Engineer: The target is the energy transducer TonB from Dokdonella sp.: MANALARVLWVLALVAPSQAMGCEVLEKLPHPGTFKRVCPNFPCPPMYPRTAVRERLEGNVVLRVRVAADGSVLGASILKASAHSVLDEAAVQYVRASHFPVYTPPGSSAPACYLVRVPIAFRFEGSVDKS

The starting minibinder is: NDDPNYTYTFTFYVPVKTKDGEEILQPVFIFVATDRDLESEEEKEELREKVKEYAEEFAKELFQ

Structure prediction before any mutation:
């Protein structure tokens, strides 16, 4: 009964995609070096999915990551998928739990958002016992 | 029967050339799963060296 009244205002909250405007596309991270994983609990959970490890799945994922002015991740999309969606999803979760370098454009006094490519590989080295 | 439960993360910064000829350092993140726990720094460095060429090849493919 009261459910119909609550639906109108929530639609207006979806208008906030304006964060995409003005983000500079970078060919490289603004500072080589520090890329820091932030997890709410330590130790951080493993990023290689257990099902993928058990099945020995490997692959490469290339993401396009939108990084906020404060270095947090606003979003990630897949530019090149692996053959296994479980790896693609893990790569997205990894970058969303990560803190990226802060970017201050040349000639600016303030940090800004950016888009950058992030290549992530999943490798199994289970046959490392060379006999 | 060993379940491969051990994972390691490496980050490589690979020099590559952009289409405009600029040289940049392309980060590549590699998650590695193994059959056994690597307890020594020597063993971990050995694993890192094994995957280094893979990281270099991956970075170069981005700019082809």
């Amino acid at each position: 009964m009261a459910n119909a009244l609550a639906r109108v205002l929530w639609v207006l909250a979806l208008v906030a995609p304006s964060q995409a405007m003005g983000c500079e596309v970078l060919e490289k991270l603004p500072h080589p070096g520090t890329f820091k994983r932030v997890c709410p609990n330590f130790p951080c959970p493993p990023m290689y999915p257990r099902t993928a490890v058990r099945e020995r799945l490997e692959g490469n994922v290339v993401l396009r990551v939108r990084v906020a002015a404060d270095g947090s991740v606003l979003g990630a999309s897949i530019l090149k998928a692996s053959a296994h969606s479980v790896l693609d999803e893990a790569a997205v979760q990894y970058v969303r739990a990560s803190h990226f370098p802060v970017y201050t454009p040349p000639g600016s006094s303030a940090p800004a958002c950016y888009l950058v490519r992030v290549p992530i590989a999943f490798r199994f080295e289970g046959s490392v016992d060379k006999s | 029967n060993d379940d491969p439960n051990y994972t390691y993360t490496f980050t490589f910064y690979v020099p590559v050339k952009t289409k405009d000829g600029e040289e940049i350092l392309q980060p590549v993140f590699i998650f590695v799963a193994t059959d056994r726990d690597l307890e020594s720094e020597e063993e971990k460095e050995e694993l890192r060296e094994k995957v280094k060429e893979y990281a270099e090849e991956f970075a170069k493919e981005l700019f082809q």

Analyst: All structures and binding outcomes here are computed by a model, not measured.

Engineer: Binder loop residue Pro4 grazes target Val53, and Leu25, in the second strand, grazes target Lys28. Does binding get worse or better with Pro4Tyr/Leu25Ile?

Analyst: Better, most likely, so this becomes the best design so far. Ile25 has no lasting contact, but Tyr4 rests against target Phe124. That aromatic pairing may outweigh a salt bridge lost to target Arg56.

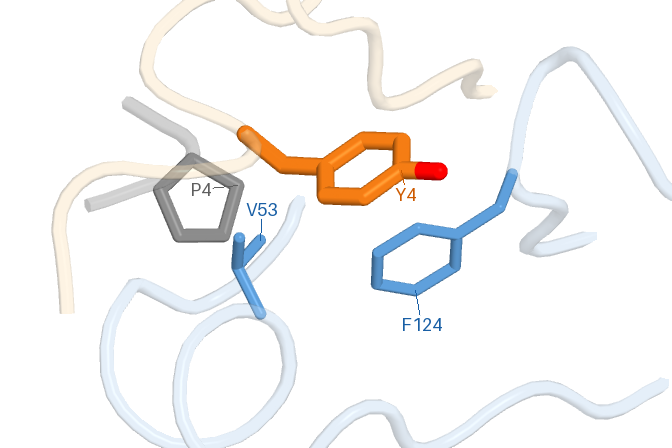
Pro4Tyr near target Val53 and Phe124, with the old side chain gray, the new one orange and target residues blue. These views use one predicted model apiece and draw its polar contacts as dashes; the description keeps to bonds found in a majority of the models.

Engineer: Next, categorise Lys17Thr/Phe29Pro/Val51Phe by its effect on affinity. Lys17 is off the interface, and helix residue Val51 touches target Val128. Phe29 meets target Phe35, Tyr94, Val118 and Ile120, with backbone bonds to Pro119 and Ala121.

Analyst: Affinity-enhancing, as predicted, and all three carry forward. Thr17 stays clear. Pro29, lacking an amide hydrogen, loses the target Pro119 bond but keeps most of its packing. Phe51 also reaches target Arg123 and Glu125, and that broader coverage may explain the gain.

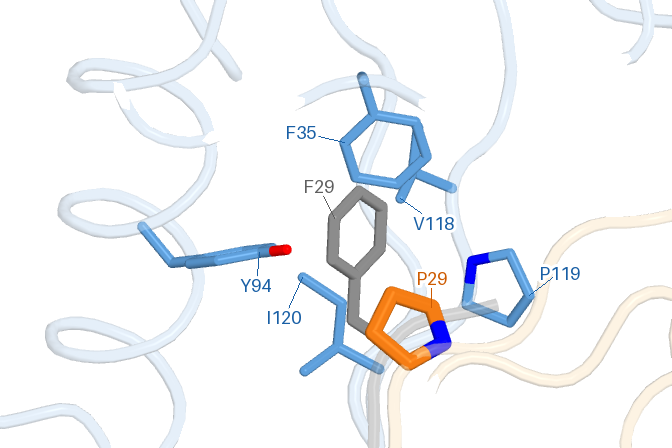
Phe29Pro beside target Phe35, Tyr94, Val118, Pro119 and Ile120.

Engineer: Strand residue Val28 skims target Pro119, while helix residues Lys50 and Glu61 form salt bridges with target Glu125 and Lys80. Is complex formation favoured or disfavoured by Val28Glu/Lys50Arg/Glu61Lys?

Analyst: Strongly disfavoured in the prediction. Arg50 bridges target Glu125 and Asp129, but Lys61 loses its partner and Glu28 sits against target Pro119. Reversing one charge and placing another on a nonpolar surface could both be costly.

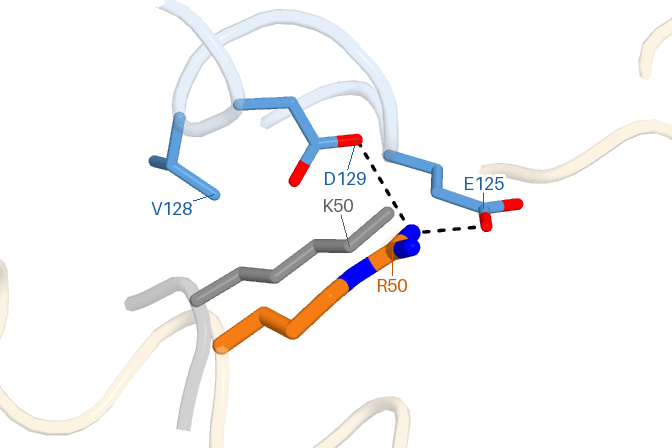
Lys50Arg beside target Glu125, Val128 and Asp129.

Engineer: Tyr4 touches target Arg56 and Phe124, and loop residue Arg36 bridges target Glu125. Phe31, in the second strand, contacts target Met47, Tyr94, Ile120 and Phe122. If I introduce Tyr4Ile/Phe31Val/Arg36Gln, does binding go down?

Analyst: No, it is predicted to hold steady, and the swaps are not kept. Ile4 retains target Phe124, and Gln36 hydrogen-bonds to Glu125. Val31 trades target Tyr94 and Ile120 for Tyr48 and keeps its backbone bonds, so a smaller hydrophobic residue may suffice.

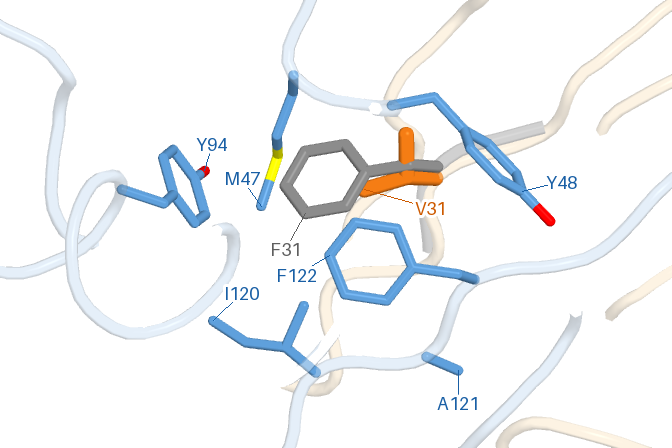
Phe31Val among target Met47, Tyr48, Tyr94, Ile120 and Phe122.

Engineer: In that strand, Glu22 bridges target Lys28 and Ala33 lies against target Tyr48 and Phe124. Helix residue Phe63 brushes target Glu27 and Arg117. Is Glu22Ile/Ala33Val/Phe63Leu worse or better?

Analyst: Worse, most likely. Ile22 loses the salt bridge, and Leu63 remains marginal. Val33 adds target Val53, but the lost charge pair or crowding at position 33 may outweigh that.

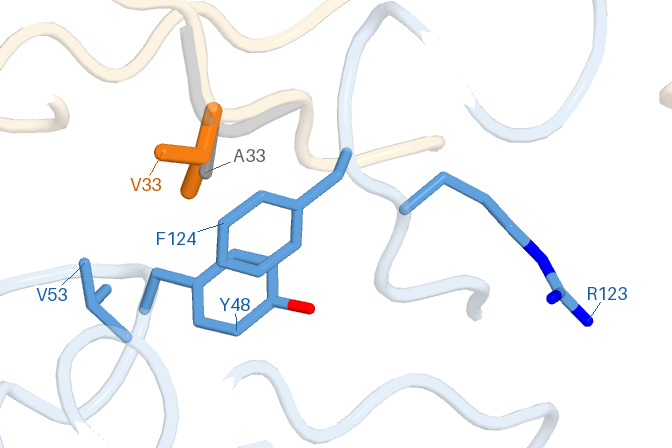
Ala33Val beside target Tyr48, Val53 and Phe124.

Engineer: How would you categorise Asp3Glu/Thr11Ile/Pro27Ile? Loop residue Asp3 and first-strand Thr11 have no stable target contact, and second-strand Pro27 touches target Leu29.

Analyst: Affinity-enhancing in the model, making this the best design so far. Glu3 stays clear, while Ile11 and Ile27 both reach target Phe35. Isoleucine suits strands, and the pair plausibly buries that exposed ring.

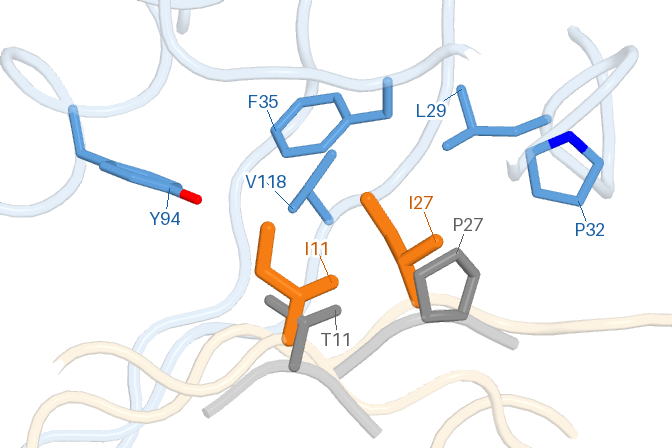
Pro27Ile and Thr11Ile near target Leu29, Pro32 and Phe35.

Engineer: Pro29 now meets target Tyr94, Val118 and Ile120. Helix residue Leu62 contacts target Arg117 and Pro119. Does Pro29His/Leu62Val favour the complex?

Analyst: It is predicted to disfavour it. His29 restores the backbone bond to target Pro119 and hydrogen-bonds to Tyr94, while the binder's new valine keeps leucine's partners. The contacts don't readily explain the drop, though partly burying polar histidine may be costly.

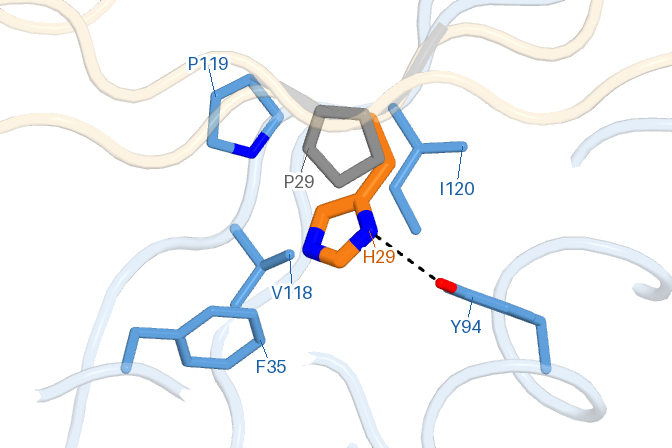
Pro29His beside target Phe35, Tyr94, Val118 and Ile120.

Engineer: First-strand Tyr13 touches target Pro32, Ile27 covers target Leu29 and Phe35, and Arg36 bridges target Glu125. With Tyr13Pro/Ile27Leu/Arg36Tyr, does binding go down?

Analyst: Yes, it is expected to drop. Tyr36 still hydrogen-bonds to target Glu125, but Pro13 loses contact, and both Leu27 and Ile11 miss target Phe35. Proline may distort the strand and loosen this hydrophobic patch.

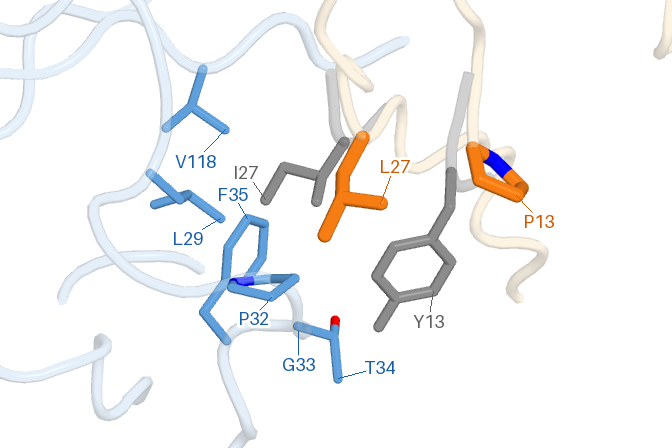
Ile27Leu and Tyr13Pro near target Leu29, Pro32, Thr34 and Phe35.

Engineer: Tyr4 leans on target Phe124, Phe31 occupies the hollow around target Met47 and Phe122, and Phe63 skims target Arg117. Worse or better with Tyr4Val/Phe31Trp/Phe63Pro?

Analyst: Much worse, most likely. Val4 loses contact, and Trp31 loses target Ile120. Pro63 bonds through its backbone to target Arg117, but Leu62 lets go of that residue. An oversized ring or a disturbed helix end could be responsible.

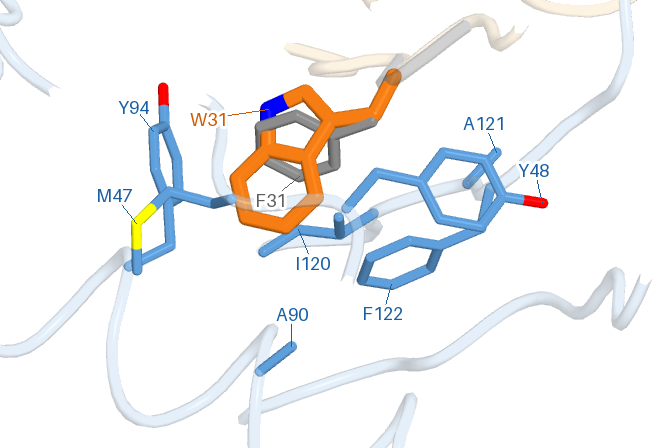
Phe31Trp among target Met47, Tyr48, Tyr94, Ile120 and Phe122.

Engineer: Categorise Ile30Leu/Phe58Leu/Phe63Leu. Strand residue Ile30 touches target Ala121, and Phe63 is peripheral. Helix residue Phe58 spans target Asn60, Val62, Pro119, Ile120 and Ala121.

Analyst: Predicted to be affinity-reducing. Leu30 and Leu63 change little, but Leu58 keeps only target Asn60 and Pro119. Leucine probably covers this face of the target's sheet less well than a flat ring.

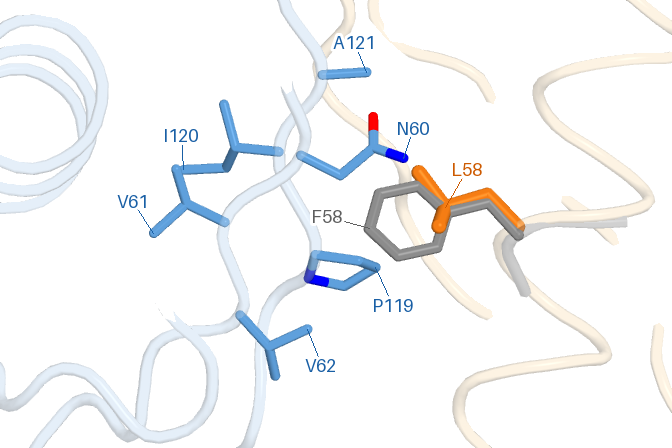
Phe58Leu over target Asn60, Val62, Pro119, Ile120 and Ala121.

Engineer: First-strand Thr7 touches target Tyr48, as does Ala33, and Glu61 now has no steady partner. Is the complex favoured or disfavoured by Thr7Tyr/Ala33Ile/Glu61Ile?

Analyst: Heavily disfavoured, the model predicts. Tyr7 adds target Pro46, Ile33 adds target Val53, and Ile61 touches nothing. Binder Val32 and Thr34 lose interactions with target Glu125, suggesting that the added bulk displaces the strand's end.

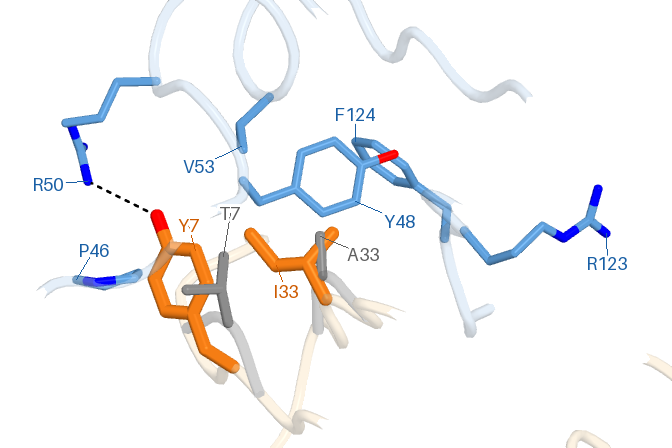
Ala33Ile and Thr7Tyr near target Pro46, Tyr48, Val53 and Phe124.

Engineer: Phe31 reaches target Tyr94 and Ile120 within its hollow, and Arg36 pairs with target Glu125. If I introduce Phe31Ile/Arg36Lys, does binding fall?

Analyst: No, predicted binding holds steady, and the best design so far stands. Lys36 preserves the salt bridge. Ile31 gives up those two contacts but keeps target Met47, Tyr48 and Phe122, again suggesting the ring is dispensable.

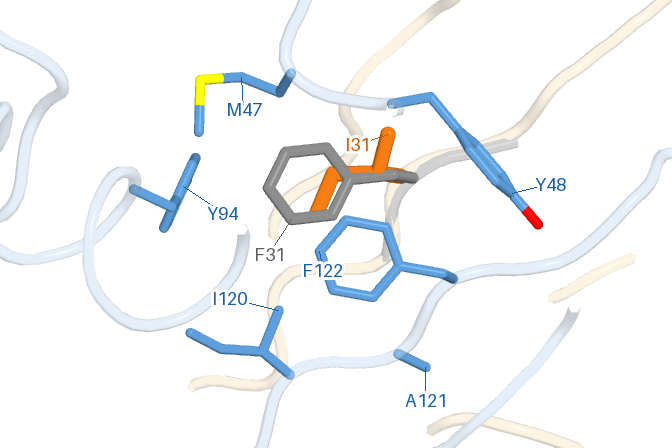
Phe31Ile among target Met47, Tyr48, Tyr94, Ile120 and Phe122.

Engineer: On the helix, Glu49 has no target partner, Lys50 bridges target Glu125, and Leu62 holds target Arg117 and Pro119. Is binding worse or better with Glu49Tyr/Lys50Leu/Leu62Glu?

Analyst: Worse, most likely. Tyr49 stays clear, and Leu50 loses the bridge. Glu62 pairs with target Lys80 but abandons Arg117 and Pro119, and an exposed charge pair probably cannot repay those losses.

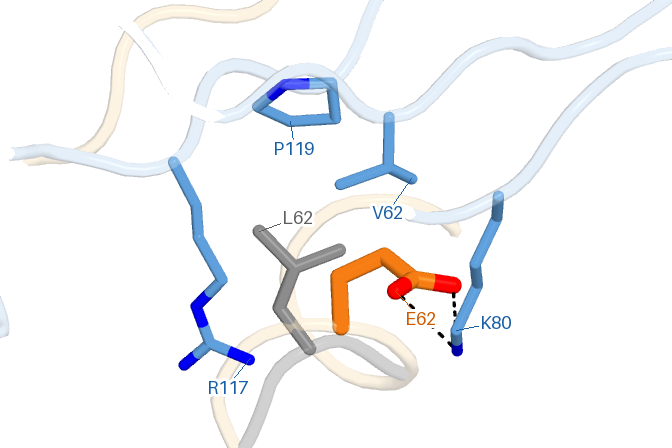
Leu62Glu near target Val62, Lys80, Arg117 and Pro119.

Engineer: Which category fits Ile25Val/Val32Leu/Ala33Phe? Along the second strand, Ile25 touches target Pro32, Val32 touches target Glu125, and Ala33 meets target Tyr48 and Phe124.

Analyst: Affinity-reducing, by prediction. Val25 keeps its contact, Leu32 shifts to target Arg123, and Phe33 adds target Val53. Binder Tyr4 loses target Phe124, which again hints at crowding around position 33.

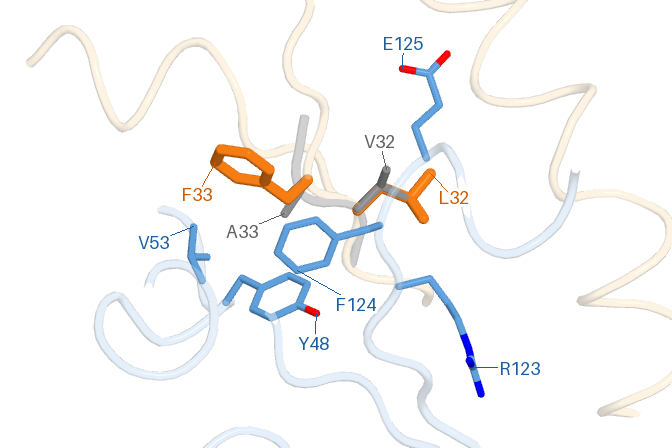
Ala33Phe and Val32Leu near target Tyr48, Val53, Arg123, Phe124 and Glu125.

Engineer: Helix residue Tyr54 hydrogen-bonds to target Asn60 and Arg123 and touches Val128. A turn away, Phe58 covers the target's sheet. Is association favoured by Tyr54Lys/Phe58Trp?

Analyst: Disfavoured, according to the model. Lys54 only grazes target Val128 and Lys130, while Trp58 keeps most contacts but loses target Val62. Losing tyrosine's packing and hydrogen bonds seems the likelier cause.

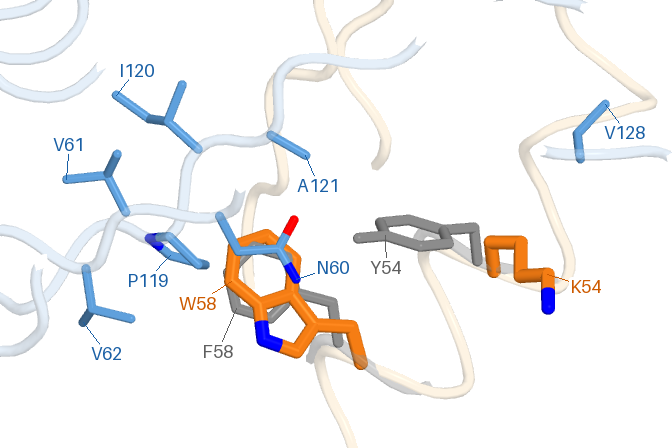
Phe58Trp and Tyr54Lys near target Asn60, Val62, Pro119, Ala121 and Val128.

Engineer: Strand residue Thr34 hydrogen-bonds to target Glu125, as Tyr54 does to target Asn60 and Arg123. Does binding go down with Thr34Val/Tyr54Trp?

Analyst: Yes, it drops in the prediction. Both new residues still lie against the target, but those hydrogen bonds vanish. Each swap removes a hydroxyl, which these polar partners appear to prefer.

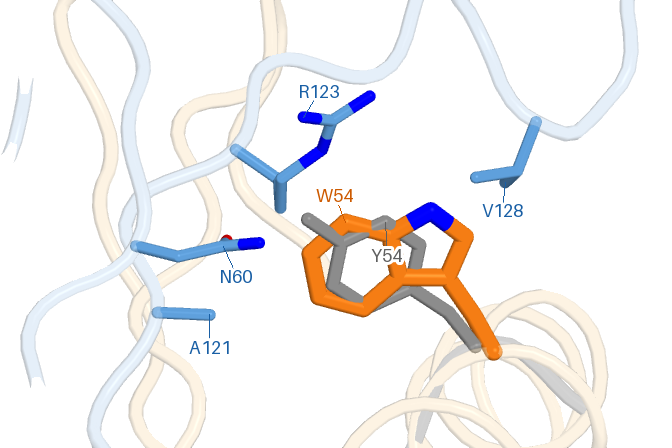
Tyr54Trp beside target Asn60, Ala121, Arg123 and Val128.

Engineer: Tyr4 touches target Phe124, while strand residue Gln26 and Phe58 both contact target Pro119. Is Tyr4Arg/Gln26Ser/Phe58Leu better or worse?

Analyst: Worse, most likely. Arg4 loses contact, and Ser26 and Leu58 only skim the target. Thinner packing at all three sites is the probable reason.

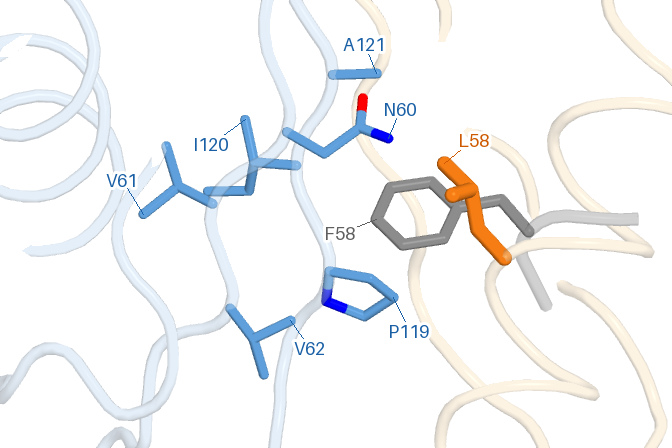
Phe58Leu near target Asn60, Val62, Pro119 and Ala121.

Engineer: Categorise Gln26Arg/Phe58Ser/Glu61Thr. Gln26 and Phe58 share target Pro119, and Glu61 is unpaired.

Analyst: Affinity-reducing, as modelled. Thr61 stays clear, Arg26 approaches the like-charged target Arg117, and Ser58 largely vacates the sheet. Binder Phe63 moves onto that surface, apparently without making up for the repulsion and lost ring.

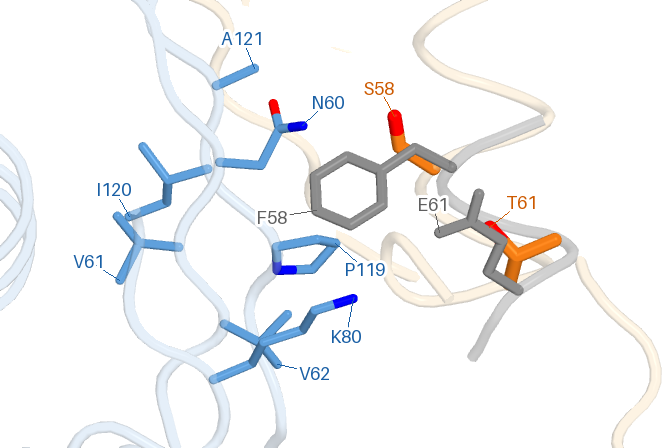
Phe58Ser and Glu61Thr near target Asn60, Val62, Lys80 and Pro119.

Engineer: Which design is best overall?

Analyst: The one combining Pro4Tyr/Leu25Ile, Lys17Thr/Phe29Pro/Val51Phe and Asp3Glu/Thr11Ile/Pro27Ile. It is predicted to bind far better than the start, with a confidently modelled interface: NDEYNYTYTFIFYVPVTTKDGEEIIQIVPIFVATDRDLESEEEKEELREKFKEYAEEFAKELFQ

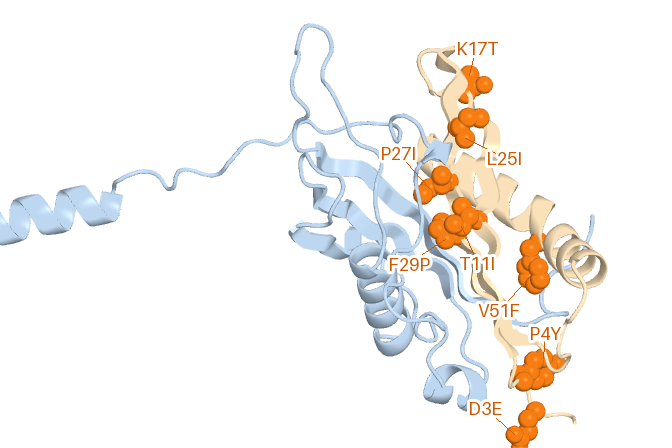
The final complex, with the target pale blue, the binder pale orange and side chains changed from the start as orange spheres.

Engineer: What does this target want from a binder?

Analyst: The predictions favour a strand whose positions 29, 31 and 33 pair through the backbone with target Ala121, Arg123 and Glu125. Proline is accommodated at 29, position 31 takes phenylalanine, isoleucine or valine, and 33 does best as alanine. Isoleucines at 11 and 27 cover target Phe35, and Tyr4 covers target Phe124.

On the helix, they favour aromatic Phe51, Tyr54 and Phe58, with Leu62 against target Arg117 and Pro119. Polar partners complete the interface: Glu22 for target Lys28, and Thr34, Arg36 and Lys50 for target Glu125.

Swaps came in groups, so individual credit is uncertain, but the predictions argue against enlarging 33, replacing Tyr54 or Phe58, adding proline at 13 or 63, and placing positive charge beside target Arg117.